A protein surface that mixes aromatic and aliphatic side chains with charged ones poses a double problem: a binder must cover nonpolar groups without stripping water from charges it cannot pair. The UPF0225 protein EKL30_08970, from Pseudomonadota, presents such a surface, and the binder here is a nanobody. All structures and binding effects are computational predictions, not measurements.

Target sequence: MQTKQDLNTCPCGGMIAGSSYAACCRPFIEGLQPAPSAEHLMRSRYTAYVMADVAYVRATWHPSTRPTDLVLESPGAPHAIRWLGLTVHSHTQLTDTQAQVMFTAKYREAGRAHRIKEHSRFVLESGQWFYVDGDVDFNQP

Starting nanobody: QLQLVESGGGLVQAGGSMRLSCAASRNFDNLYMGWHRQAPGKQRELVAKISGGSTDYADSVKGRFTISRDNTKNTVYLQMNSLKVEDTAVYYCAAFSVRLWARNWGQGTQVTVSS

Structure prediction before any mutation:
Amino acid sequence: MQTKQDLNTCPCGGMIAGSSYAACCRPFIEGLQPAPSAEHLMRSRYTAYVMADVAYVRATWHPSTRPTDLVLESPGAPHAIRWLGLTVHSHTQLTDTQAQVMFTAKYREAGRAHRIKEHSRFVLESGQWFYVDGDVDFNQP
Amino acid sequence: QLQLVESGGGLVQAGGSMRLSCAASRNFDNLYMGWHRQAPGKQRELVAKISGGSTDYADSVKGRFTISRDNTKNTVYLQMNSLKVEDTAVYYCAAFSVRLWARNWGQGTQVTVSS
């Protein structure tokens, strides 16, 4: 049985544009299968941020860089950050176990739009992709 | 863990000035820093924001408030001039970490403007 969220366009925009949450990020976020590539993982992490799913965000962070205390505001909270969209610019497989994704994420805070452009690094360990870290170009007005 | 500590609040007469400070427990790299406020019975609202050299202000405080930062002290400031009774609120420092995609809040400092 699918929820209304499962029928809506995935927050990440979809590996195939316009794909539903159920057909895109849900299998990874709900632990039904591991993300098959760094881009799938990156998109699912974006979607998890939209949903304030701290457990998924932490679980997909490589242990060497994982934050010790991550708190995300509920999407419905007053003045909560609102994610506006994701654009993936490139996905590069460097080796069988190392990949990079360049993307821009947009969010709104208190009526102000912001962009995060990041060149993120990912590693594959024991059949699972993990986010490691990235170089960030923080958008300035 | 990023920690934010506000100081400088208190009681001030209308028309007066006050400077708030927010010390961060680590450097400001890749942070948006800002001040929000919450008056009794109202929603928390943005007052001022700074990222790099760029600033942004709520319309209600433009021309009266100035946000600035000192990266050597990991501190952001809010200079509040021409204070009005409606500026009375708890003022919160906030930092958005672009590395964590998460916002952290300080504990707040009370500013009370008396007529």
């Amino acid at each position: 049985m699918q929820t209304k969220q499962d029928l809506n366009t995935c927050p990440c925009g979809g590996m195939i544009a316009g794909s539903s949450y159920a057909a895109c990020c849900r299998p990874f976020i709900e632990g039904l299968q591991p993300a098959p590539s760094a881009e799938h993982l990156m998109r699912s992490r974006y979607t998890a941020y939209v949903m304030a799913d701290v457990a998924y965000v932490r679980a997909t962070w490589h242990p060497s860089t994982r934050p010790t205390d991550l708190v995300l505001e509920s999407p419905g909270a007053p003045h909560a950050i609102r994610w506006l969209g994701l654009t993936v610019h490139s996905h590069t497989q460097l080796t069988d176990t190392q990949a990079q994704v360049m993307f821009t994420a947009k969010y709104r805070e208190a009526g102000r739009a912001h962009r995060i452009k990041e060149h993120s690094r990912f590693v594959l360990e024991s059949g699972q992709w993990f986010y490691v870290d990235g170089d960030v170009d923080f958008n300035q007005p | 863990q990023l920690q934010l500590v506000e100081s400088g609040g208190g009681l001030v007469q209308a028309g007066g000035s006050m400077r708030l400070s927010c010390a961060a427990s680590r450097n400001f790299d890749n942070l948006y820093m800002g001040w929000h406020r919450q008056a009794p019975g109202k929603q928390r609202e943005l007052v001022a924001k700074i990222s790099g050299g760029s600033t942004d202000y709520a319309d209600s405080v433009k021309g009266r408030f100035t946000i600035s930062r000192d990266n050597t002290k990991n501190t952001v400031y809010l200079q509040m001039n021409s204070l009005k009774v409606e500026d009375t609120a708890v003022y919160y420092c906030a930092a958005f970490s672009v590395r964590l995609w998460a916002r952290n809040w300080g504990q707040g400092t009370q500013v009370t403007v008396s007529s």

Residues are numbered sequentially along each chain, not by an antibody scheme. Each variant is made from, and compared with, the best design so far, called the working design.

## Variant 1: L100E

L100E, in CDR3, gives a far poorer predicted binder. Leu100 rests against the target's Trp61 and Pro67, and its backbone hydrogen-bonds to target Tyr49. With glutamate, the nanobody cannot be placed reliably, plausibly because a carboxylate is costly to bury beside nonpolar rings. Leucine stays.

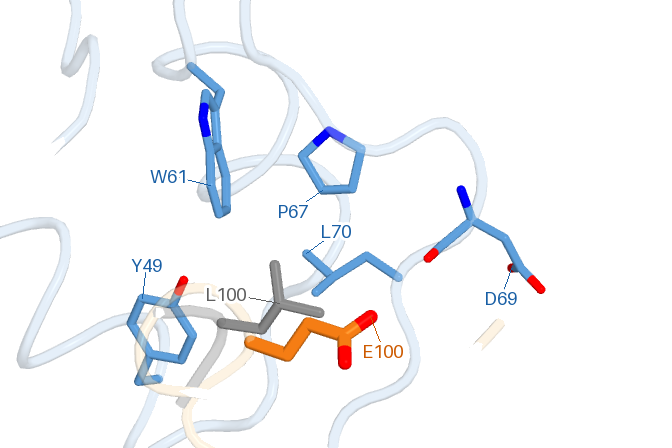
L100E, with the old side chain in gray, the new one in orange, and target residues including Tyr49, Trp61 and Pro67 in blue. Only one of the repeated predictions is pictured each time, with dashes for its possible hydrogen bonds; the discussion ignores those that don't recur across predictions.

## Variant 2: G52N and A58Q

Together, G52N and A58Q in CDR2 have an essentially neutral predicted effect. Neither original residue engages the target consistently. Asn52 only grazes target Asn139, and Gln58 finds no partner. The binder's Val98 gains contact with target Ile116, without evident benefit, and the pair is not adopted.

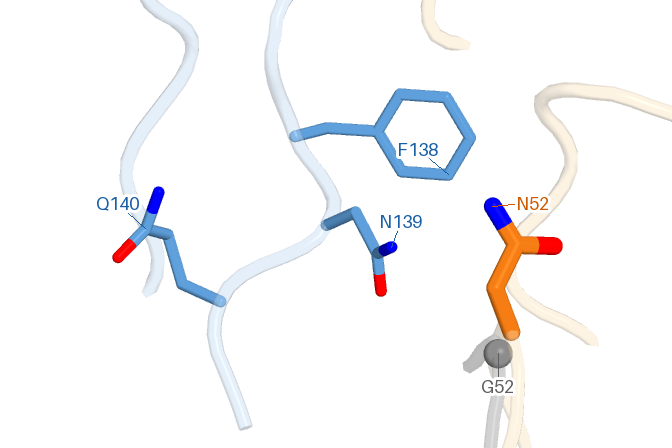
G52N near target Phe138, Asn139 and Gln140.

## Variant 3: Y32I

With Y32I in CDR1, the nanobody is a better predicted binder. Tyr32 lies against the target's His114 and Phe138 and hydrogen-bonds to the histidine; Ile32 keeps only the Phe138 contact. Meanwhile, framework Leu46 shifts from target Ala110 to Arg112. The hydrogen bond is apparently dispensable, and a compact hydrophobe may fit better here. Y32I enters the working design.

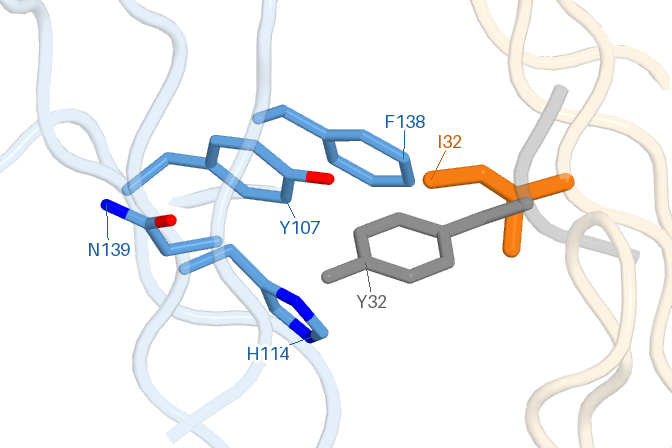
Y32I beside target Tyr107, His114 and Phe138.

## Variant 4: W101I

The predicted effect of W101I, in CDR3, is strongly negative. Trp101 fills a pocket lined by the target's Tyr46, Tyr49, Trp83, Phe103, Ala105 and Ile116. The isoleucine variant yields no dependable complex. Hydrophobicity alone therefore seems insufficient, and the size and flat face of the indole probably matter. Tryptophan is retained.

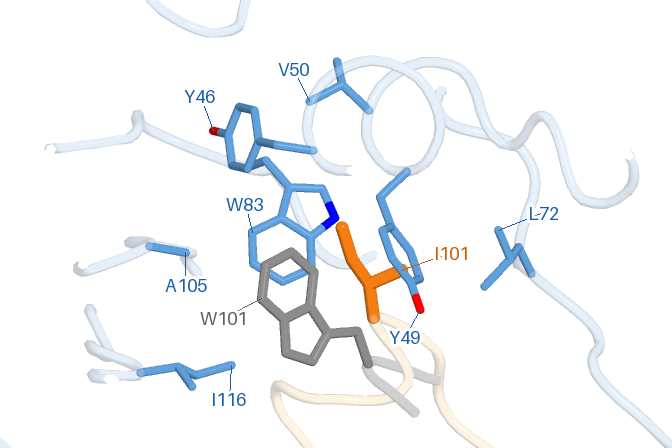
W101I laid onto the earlier design's pose, with target Tyr46, Tyr49, Trp83 and Ile116.

## Variant 5: D56G

D56G, in CDR2, makes a poorer predicted binder. Asp56 forms a salt bridge with target Arg112, which glycine cannot replace. The loss spreads: binder Tyr57 gives up a backbone hydrogen bond to Arg112, and binder Lys49 no longer leans on target His114. The aspartate may thus organize its surroundings, and it is kept.

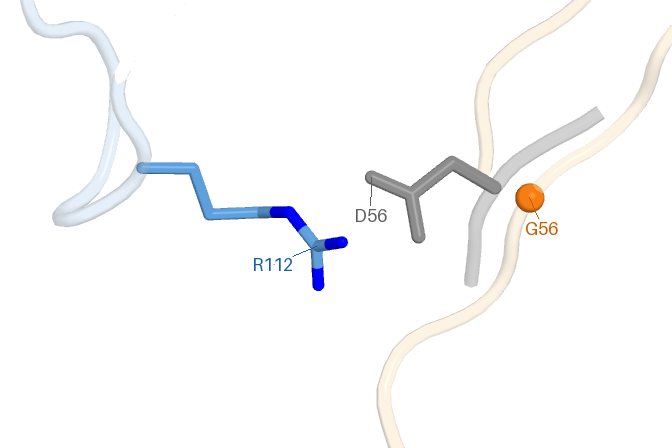
D56G next to target Arg112.

## Variant 6: L100Q and W101R

Combining L100Q with W101R has a large negative predicted effect. Gln100 preserves the backbone hydrogen bond to target Tyr49 and still meets Pro67, but loses Trp61. Arg101 contacts the target's Tyr49 and Trp83 and pairs with Glu118, yet misses much of the pocket and approaches the positive charge of target Arg45. A new salt bridge seems a poor exchange for nonpolar burial, although the two substitutions cannot be judged separately. Both are discarded.

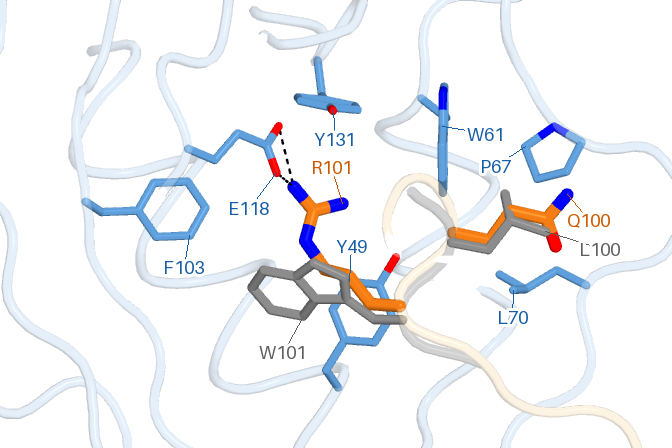
L100Q and W101R among target Tyr49, Trp61, Pro67, Phe103 and Glu118.

## Variant 7: L100M

The L100M variant is a much poorer predicted binder. Met100 keeps the backbone bond to target Tyr49 and the contact with Pro67, but trades Trp61 for Leu70. Binder Leu46 also loses target Arg112. Since methionine is itself nonpolar, the likely lesson concerns shape: branched leucine meets Trp61, whereas unbranched methionine and glutamine do not. Leu100 remains.

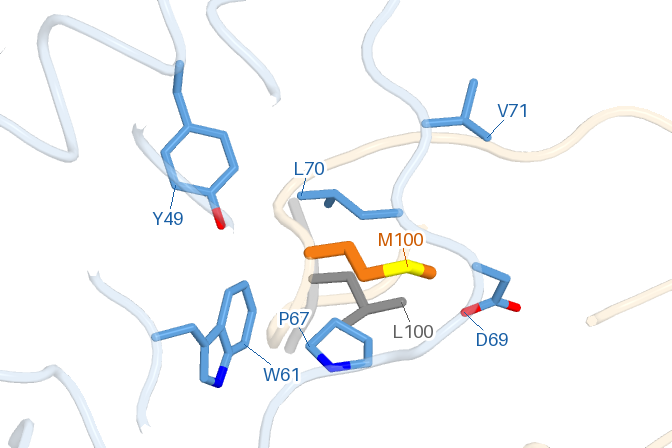
L100M with target Tyr49, Trp61, Pro67 and Leu70.

## Variant 8: S51G and R103K

For S51G in CDR2 plus R103K in CDR3, the predicted effect is negative. Position 51 skims target Phe138 either way. Arg103 forms salt bridges with the target's Glu73 and Glu109, hydrogen-bonds to the His79 backbone and lies against Ile81. Lys103 retains only Glu109 and Ile81, and binder Leu46 loses target Arg112. Lysine's amine probably cannot span the partners that a guanidinium can, though the glycine may contribute. Neither is carried forward.

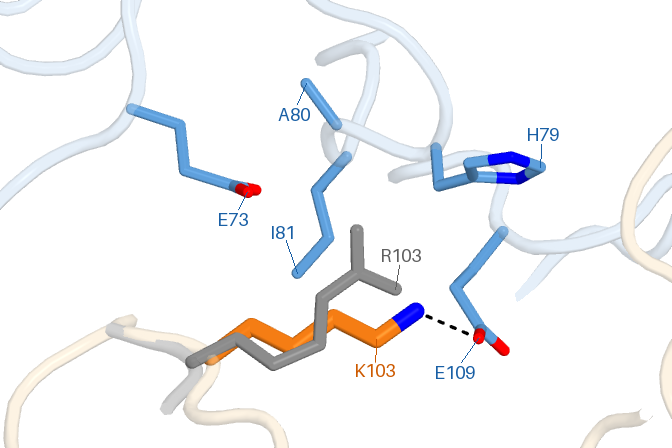
R103K near target Glu73, His79, Ile81 and Glu109.

## Variant 9: D56Y and W101M

D56Y with W101M produces a far poorer predicted binder. The nanobody docks differently: Tyr56 lacks the salt bridge to target Arg112 and merely brushes His79. Met101 keeps the target's Tyr49 and Trp83 but exchanges the rest of the pocket for Leu72, Ile81 and a main-chain hydrogen bond with Val71. Removing two anchors at once may explain the shift. The working design is unchanged.

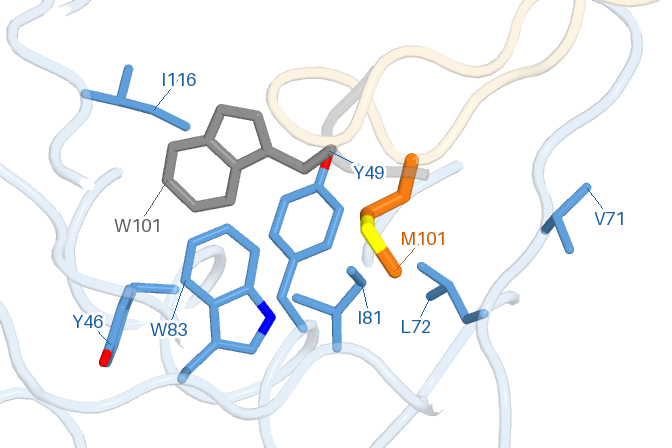
W101M with target Tyr49, Val71, Leu72, Ile81 and Trp83.

## Variant 10: F28L and I50W

F28L in CDR1 and I50W in CDR2 together have a positive predicted effect. Neither position makes lasting contact with the target, before or after, so the contacts do not explain the gain. An influence on loop conformation is conceivable. Both substitutions join the working design.

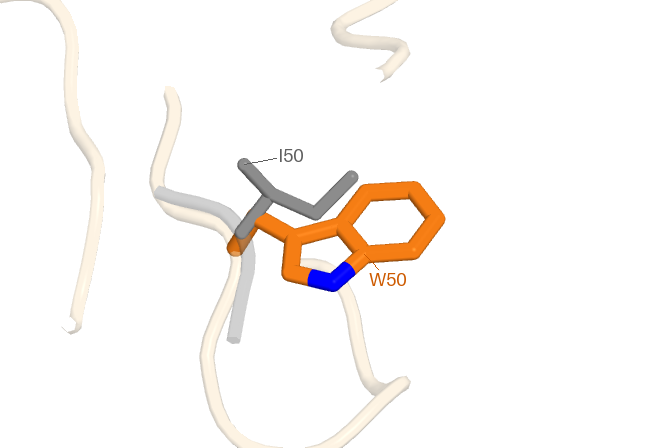
I50W, with no target residue close enough to be drawn.

## Variant 11: F96Y and R103H

Pairing F96Y with R103H in CDR3 gives a much poorer predicted binder. Phe96 nestles against the target's Ile81, Tyr107 and Ile116, while Arg103 bridges its Glu73 and Glu109. The variant has no trustworthy docking arrangement. Histidine, short and mostly neutral, probably cannot sustain those salt bridges, and tyrosine's hydroxyl may be awkward to bury; either could be responsible. Both are dropped.

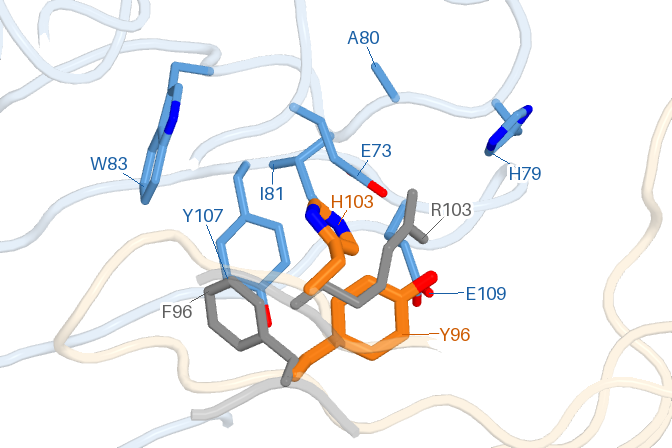
F96Y and R103H laid onto the earlier design's pose, with target Glu73, Ile81, Tyr107 and Glu109.

## Variant 12: D56Y and A58D

The predicted effect of D56Y with A58D is negative. Tyr56 still lies against target Arg112 but cannot form a salt bridge. Ala58 only grazed that arginine, and Asp58 does not engage it. The binder's Leu46 and Tyr57 also lose their hold on it. An acid placed nearby apparently cannot stand in for Asp56, and the variant is set aside.

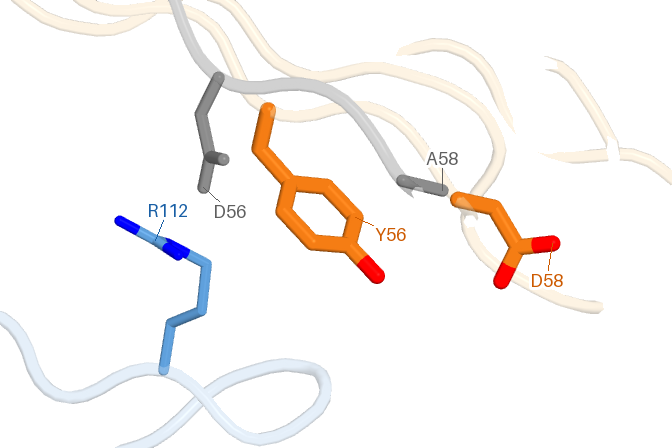
D56Y and A58D with target Arg112.

## Variant 13: S51R and R99T

S51R in CDR2 and R99T in CDR3 yield a better predicted binder. Ser51 hydrogen-bonds to target Asn139 in the working design, whereas Arg51 lies against Phe138, an aromatic partner well suited to arginine. Thr99 gives up a hydrogen bond to the backbone of target Gly134 and lightly touches Trp61 and Val136. This comparison alone cannot divide the credit. Both are carried forward.

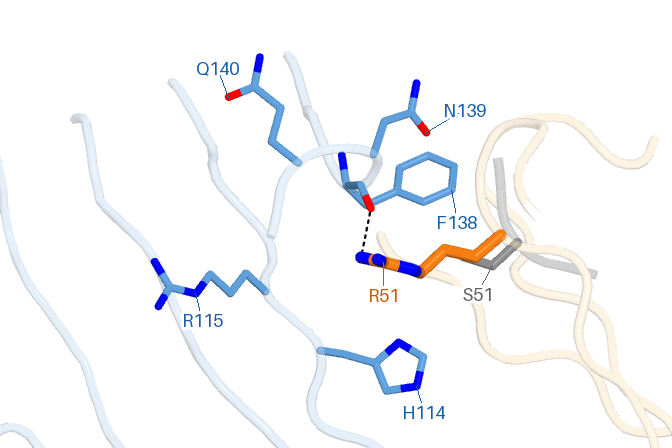
S51R near target His114, Phe138 and Asn139.

## Variant 14: L31P and R51S

L31P in CDR1, together with the reversion R51S, has a negative predicted effect. Leu31 skims target Phe138 and Arg51 rests on it, but neither replacement engages the target. Elsewhere, binder Phe96 loses target Trp83, while binder Arg103 gains target Ile81. Uncovering Phe138 is a plausible cause, although proline could also distort CDR1. Neither is kept.

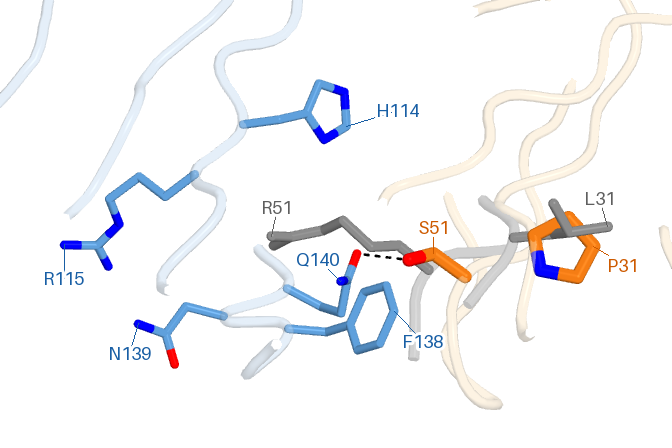
L31P and R51S near target His114, Phe138 and Asn139.

## Variant 15: T99R

The reversion T99R leaves predicted binding about the same. Arg99 replaces threonine's light contacts with the earlier hydrogen bond to the backbone of target Gly134, to no net advantage. Because this isolates position 99, it points to S51R as the source of the gain in variant 13. Thr99 stays.

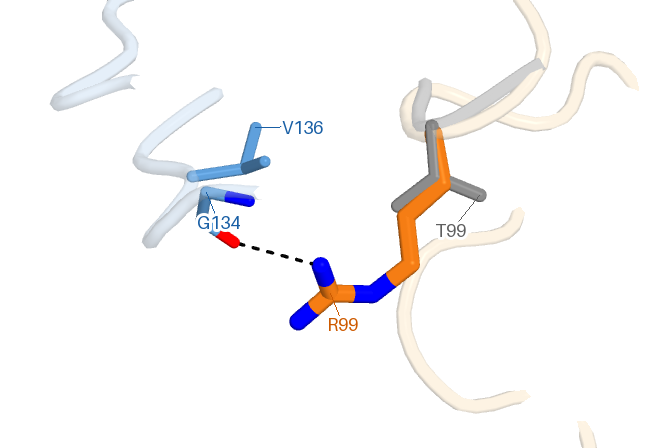
T99R beside target Gly134 and Val136.

## What the target wants

The best design overall is variant 13, which carries F28L, Y32I, I50W, S51R and R99T and is a far better predicted binder than the start, with a confidently modelled interface.

Final nanobody: QLQLVESGGGLVQAGGSMRLSCAASRNLDNLIMGWHRQAPGKQRELVAKWRGGSTDYADSVKGRFTISRDNTKNTVYLQMNSLKVEDTAVYYCAAFSVTLWARNWGQGTQVTVSS

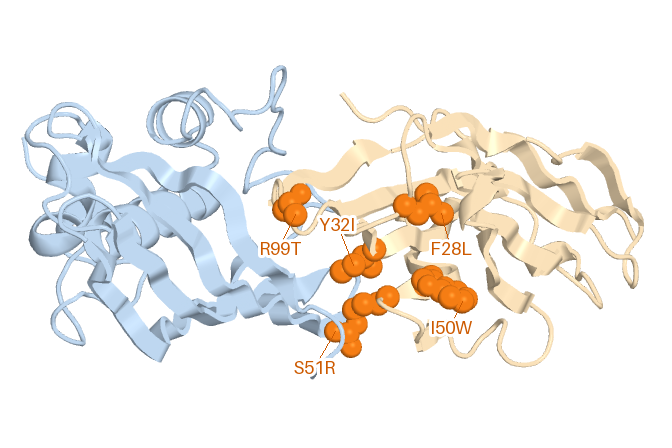
The final complex, with the target in pale blue, the binder in pale orange, and side chains that differ from the start as orange spheres.

The predictions favor a hydrophobic CDR3 of specific shape: tryptophan at 101 for the aromatic pocket, branched leucine at 100 against target Trp61 and Pro67, and probably phenylalanine at 96. Around this core they favor precisely placed charges, with Asp56 facing target Arg112 and, on the evidence of paired substitutions, Arg103 spanning target Glu73 and Glu109. Near target Phe138, they prefer a compact hydrophobe at 32 and arginine at 51. Leu28 and Trp50 are favored as a pair for reasons that remain unclear, while position 99 accepts threonine or arginine.

The predictions argue against polar or unbranched residues at 100, nonaromatic residues at 101, removal of the acid at 56, and shorter side chains at 103. Matching a residue's chemical class appears insufficient here unless its shape and reach also fit.